The target is Carrier domain-containing protein: MSLSKDKMRADIAEALEIAPEEITDEANLFDLGLDSMRLMSLVMTWQDEGEEGDLSEIWEHQTFGAWWGVVAAQRAGA

The starting nanobody, numbered sequentially rather than by an antibody scheme: QVQLVESGGGLVQAGGSLRLSCAASGFTENIEVMAWFRRAPGKEREFVAAINTADGSTFYTDSVKGRFTISRDHAKNTVSLQMNSLRPEDTAVYYCAALVPLGTRGRGPMHLYWGQGTRVTVSA

Nothing here is measured in a lab: every structure and outcome is a computed prediction.

Problem: Does the nanobody gain or lose predicted affinity with A50L+D55G+L112Y?

Solution: It loses a great deal. Originally, Ala50 rests against target Met40, Asp55 grazes target Met37, and Leu112 lies on target Ser56 and Trp59. The mutant cannot be placed reliably. Larger side chains at 50 and 112 may crowd the interface, but no single substitution can be blamed.

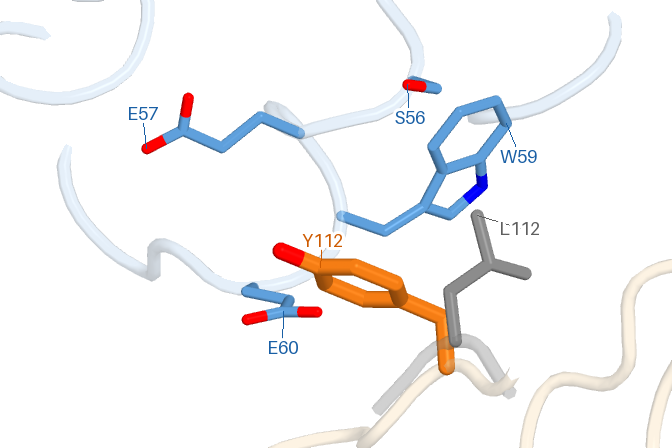
L112Y overlaid on the earlier pose, with the old side chain gray, the new one orange, and target Ser56, Glu57, Trp59 and Glu60 blue. Throughout, dashed lines are the polar contacts of just the one model drawn; some don't hold up in repeat predictions, and the text doesn't count them.

Problem: Would V33F disrupt binding?

Solution: No, predicted binding improves greatly, and this becomes the baseline. In CDR1, Val33 hardly reaches target Ser36 and Met40, whereas Phe33 presses against both and against Met37. Flexible methionines suit aromatic rings, so the ring probably fills an underused hydrophobic patch. CDR3 also gains contacts through Gly106 and Pro109.

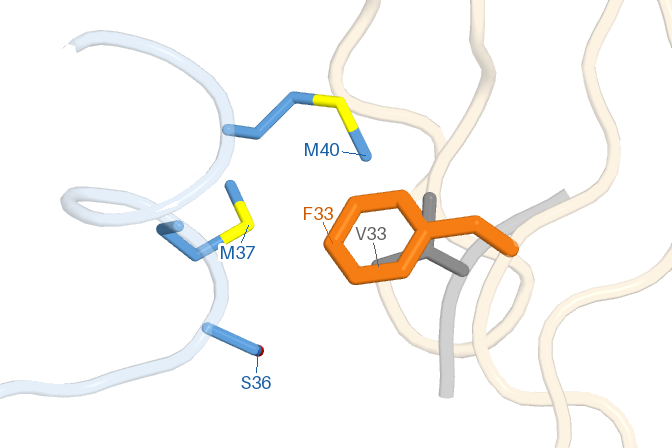
V33F beside target Ser36, Met37 and Met40.

Problem: With F59L, is binding tightened or loosened?

Solution: Loosened, by the look of the prediction. In CDR2, Leu59 meets target Met37, Met40 and Met44 just as Phe59 does, but contacts slip elsewhere, including Leu112's backbone hydrogen bond to target Glu60. The broader ring may seat the whole nanobody better.

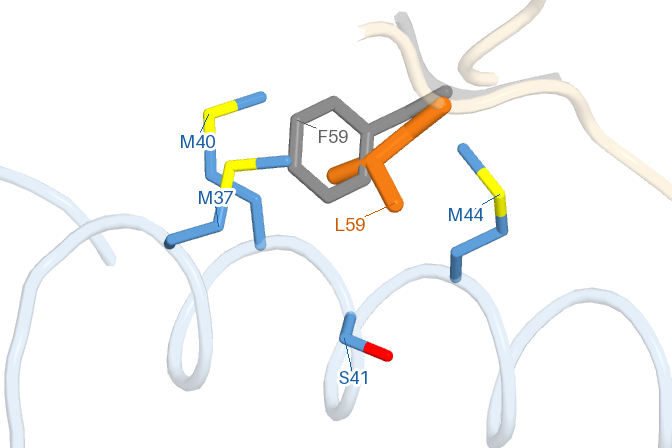
F59L with target Met37, Met40, Ser41 and Met44.

Problem: What does E32Y do to the interaction?

Solution: It loosens the predicted interaction sharply. Glu32 in CDR1 hydrogen-bonds to target Ser36, and with tyrosine there, no convincing complex emerges. A bulky phenol may be a poor replacement for a carboxylate beside the serine.

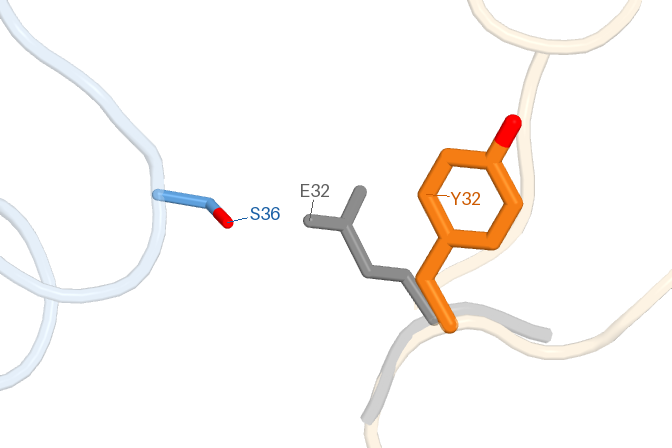
E32Y overlaid on the earlier pose, near target Ser36.

Problem: Is E32D+T104G+M110F predicted to strengthen or weaken binding?

Solution: To weaken it. Asp32 keeps the hydrogen bond to target Ser36, and position 104 makes no lasting contact either way. In CDR3, Met110 touches target Trp59 and bonds to it backbone to backbone, while Phe110 instead meets target Phe30, Asp35, Ser36 and Leu39. Leaving the tryptophan may be costly, though that substitution is not tested alone.

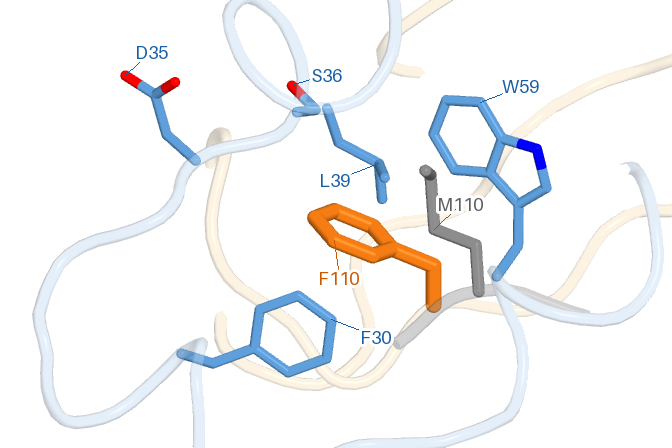
M110F among target Phe30, Asp35, Ser36, Leu39 and Trp59.

Problem: Is E32S+F33H+R107W a stronger binder than the baseline, or a weaker one?

Solution: A far weaker one in the model, with no dependable placement. In the baseline, Glu32 bonds to target Ser36, Phe33 covers target Met37 and Met40, and Arg107 skims a target loop. Short serine and polar histidine could undermine the CDR1 contacts, but the effects cannot be separated.

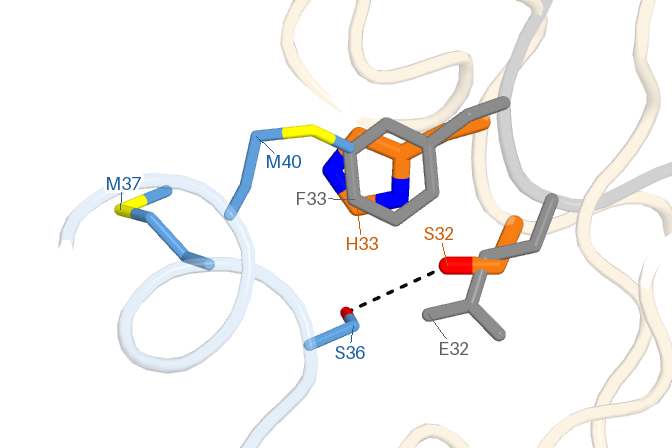
F33H and E32S with target Ser36, Met37 and Met40.

Problem: Does A50V gain or lose affinity relative to the baseline?

Solution: It loses predicted affinity. Both alanine and valine at this CDR2 position touch target Met40, and framework Phe47 even adds target Val43 and Trp59. The contacts do not explain the loss.

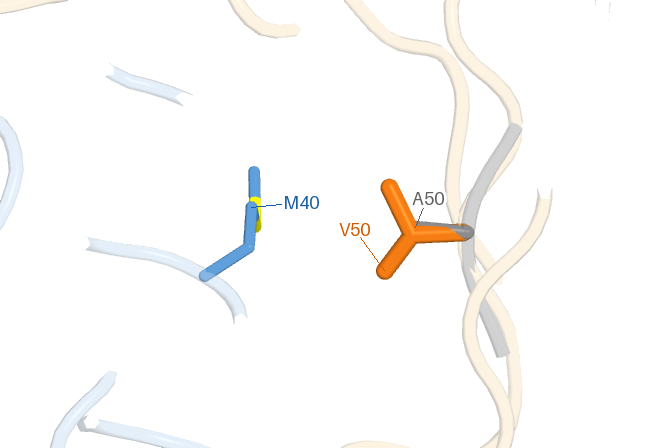
A50V next to target Met40.

Problem: Would E32V disrupt binding?

Solution: Yes, predicted binding is severely disrupted, and the mutant finds no trustworthy position. Valine's side chain cannot reproduce Glu32's hydrogen bond to target Ser36. Together with the tyrosine result, this suggests a preference for an acidic partner there.

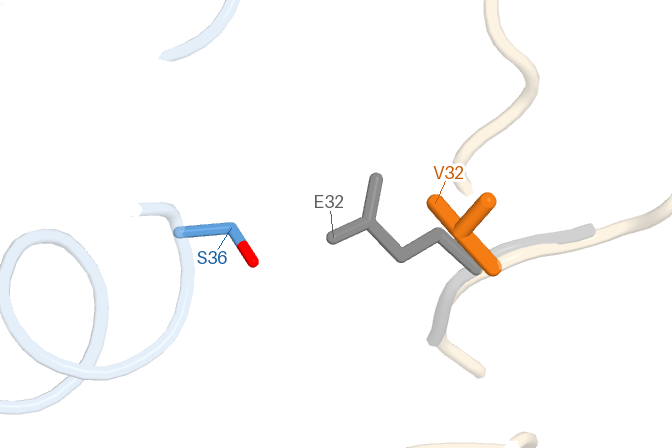
E32V overlaid on the earlier pose, beside target Ser36.

Problem: Does L112G tighten or loosen binding?

Solution: It loosens modelled binding greatly, leaving the arrangement uncertain. Leu112 in CDR3 leans on target Trp59 and makes a backbone hydrogen bond to target Glu60. Glycine removes the hydrophobic side chain and may also make the loop too mobile.

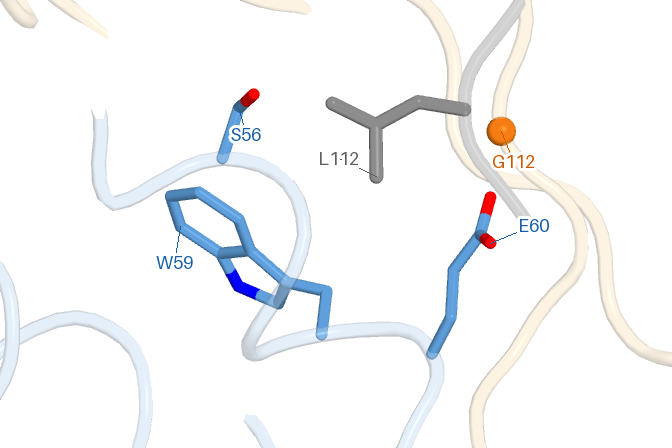
L112G overlaid on the earlier pose, with target Ser56, Trp59 and Glu60.

Problem: How does P109G affect the interaction?

Solution: It loosens the computed interaction. Pro109 in CDR3 nestles against target Phe30, Glu60 and Gln62, while Gly109 only brushes that area. The backbone bond between Gly106 and target Ser36 also disappears. Proline probably supplies both contact surface and stiffness.

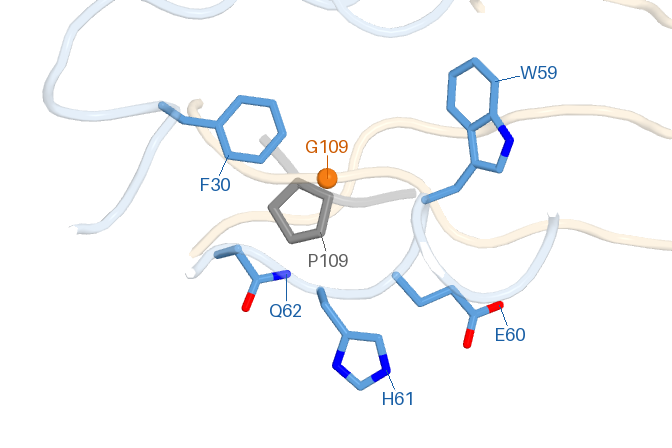
P109G with target Phe30, Trp59, Glu60, His61 and Gln62.

Problem: Is N52I+G106L+P109L expected to strengthen or weaken binding?

Solution: To weaken it greatly. Ile52 loses Asn52's contact with target Met37, Leu106 lacks glycine's backbone bond to target Ser36, and Leu109 retains only a glancing touch on target Gln62. Met110's backbone bond to target Trp59 goes too. This suggests that the loops shift, with no single cause established.

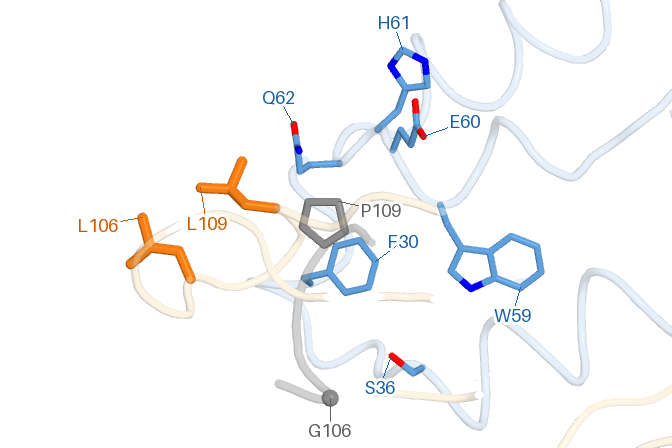
P109L and G106L with target Phe30, Ser36, Trp59, Glu60 and Gln62.

Problem: Which better describes R107F, a stronger binder or a weaker one?

Solution: Neither. It is predicted to bind about equally, so the baseline stays. Arg107 in CDR3 only skims target Phe30, Gly33, Leu34 and Asp35, and Phe107 finds no consistent partner. Gly106's backbone bond to target Ser36 is lost at little apparent cost, suggesting it is dispensable.

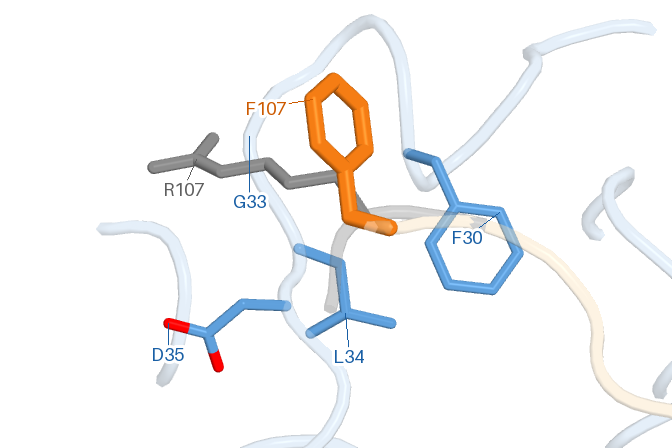
R107F near target Phe30, Gly33, Leu34 and Asp35.

Problem: Does M110Y lose or gain affinity?

Solution: It gains predicted affinity and becomes the baseline. Tyr110 preserves methionine's contact and backbone bond with target Trp59 while adding target Phe30 and Ser36. Phe33 now reaches that tryptophan too. The likely benefit is wider aromatic coverage without giving up Trp59, a combination the earlier mutant containing Phe110 lacks.

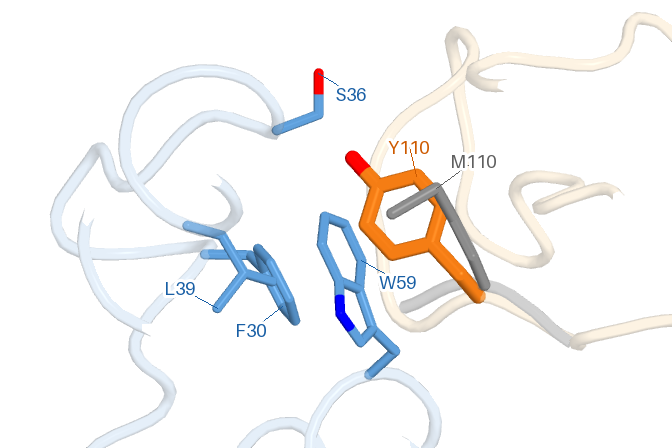
M110Y among target Phe30, Ser36, Leu39 and Trp59.

Problem: Would N52H+L99I+H111R disrupt binding?

Solution: No, it enhances predicted binding, and all three substitutions join the baseline. Like their predecessors, His52 meets target Met37, Ile99 meets target Trp59, and Arg111 hardly reaches target Glu60. Framework Thr61 regains hydrogen bonds to target Gln47 and Asp48 that the starting design has. The nanobody may settle slightly differently, but no substitution can take individual credit.

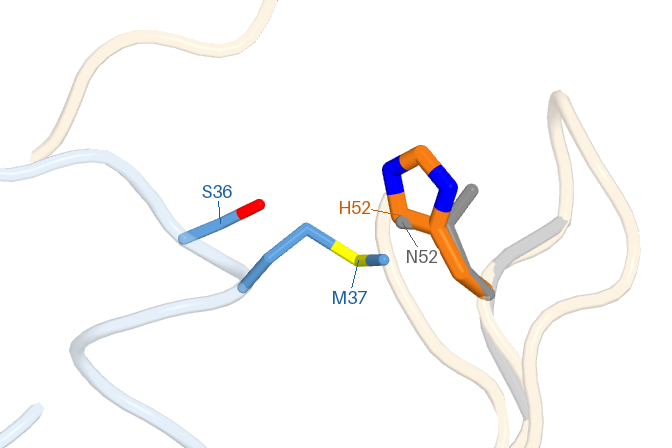
N52H beside target Ser36 and Met37.

Problem: On this baseline, is binding tightened or loosened by L112G?

Solution: Greatly loosened again, the model says. Leu112's contacts with target Ser56 and Trp59 vanish, along with its backbone bond to target Glu60, which glycine merely grazes. A new salt bridge from Arg107 to target Asp31 and a hydrogen bond from Arg45 to target Ser56 apparently cannot compensate.

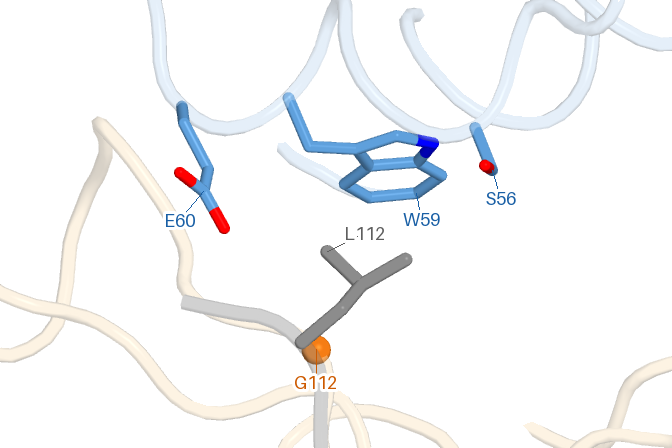
L112G with target Ser56, Trp59 and Glu60.

Problem: What does Y110M do to the interaction?

Solution: It loosens the predicted interaction. Methionine keeps the contact and backbone bond with target Trp59 but surrenders tyrosine's reach to target Phe30, Ser36 and Leu39. This reversal supports the idea that the ring's extra coverage matters.

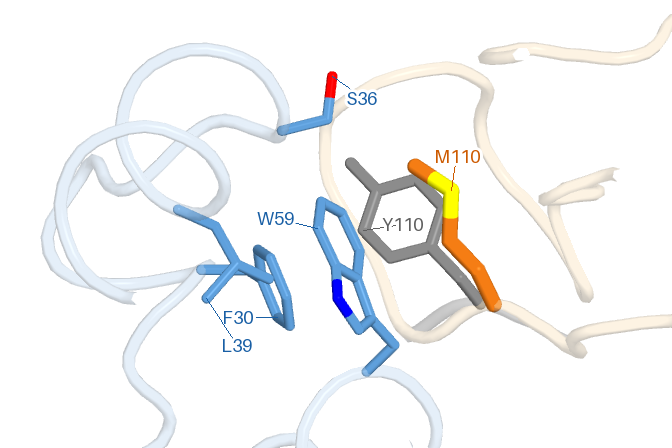
Y110M among target Phe30, Ser36, Leu39 and Trp59.

Problem: Is H52M+G108Y+Y110R predicted to strengthen or weaken binding?

Solution: To weaken it greatly. Met52 still meets target Met37, and position 108 remains peripheral. Arg110 keeps target Phe30 and Trp59 and hydrogen-bonds to Ser36, but misses Leu39. The nanobody's Phe33 and Ile99 also lose contacts. A charge may fit poorly in this hydrophobic patch, though the other substitutions could contribute.

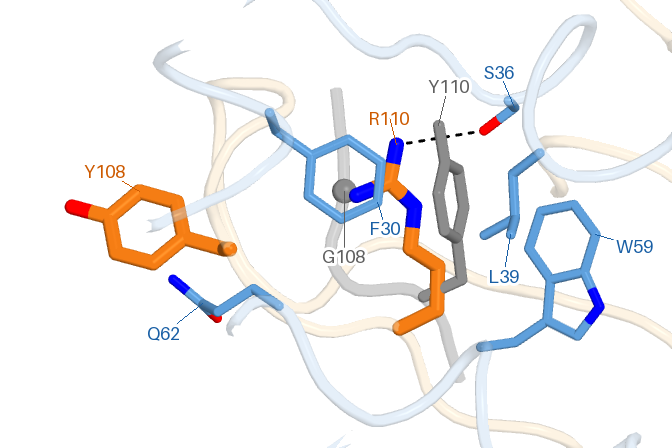
Y110R and G108Y with target Phe30, Ser36, Leu39, Trp59 and Gln62.

The best design overall carries V33F+N52H+L99I+M110Y+H111R. Its interface is confidently modelled, and its predicted binding is far better than the starting nanobody's.

Its sequence: QVQLVESGGGLVQAGGSLRLSCAASGFTENIEFMAWFRRAPGKEREFVAAIHTADGSTFYTDSVKGRFTISRDHAKNTVSLQMNSLRPEDTAVYYCAAIVPLGTRGRGPYRLYWGQGTRVTVSA

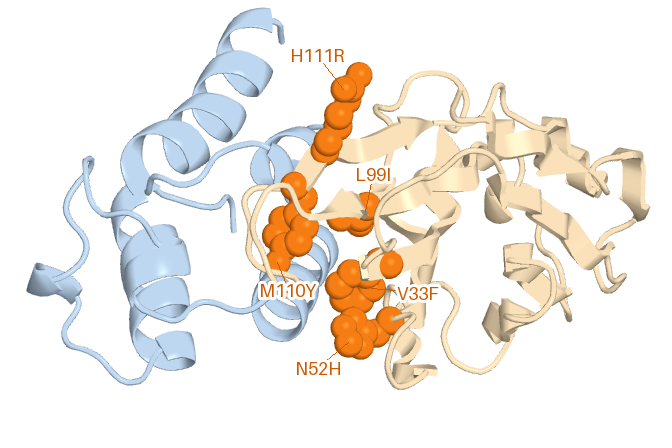
The whole final complex, with the target pale blue, the nanobody pale orange, and side chains that differ from the start as orange spheres.

The predictions favor a binder that covers two hydrophobic areas of this target. Around target Met37, Met40 and Met44, they favor phenylalanines at binder positions 33 and 59 and a small alanine at 50, with Phe47 and His52 alongside. Around target Trp59 and Phe30, they favor a CDR3 with rigid Pro109, hydrophobic Leu112 and aromatic Tyr110, whose backbone stays bonded to the tryptophan.

Polar contacts complete the modelled interface. Binder Glu32 is favored opposite target Ser36. Framework Thr61 bonds to target Gln47 and Asp48, and Arg45 pairs with target Asp54, though neither is tested by substitution.

The predictions argue against glycine at 109 or 112, valine or tyrosine at 32, extra bulk at 50, and trading the rings at 33, 59 or 110 for smaller side chains.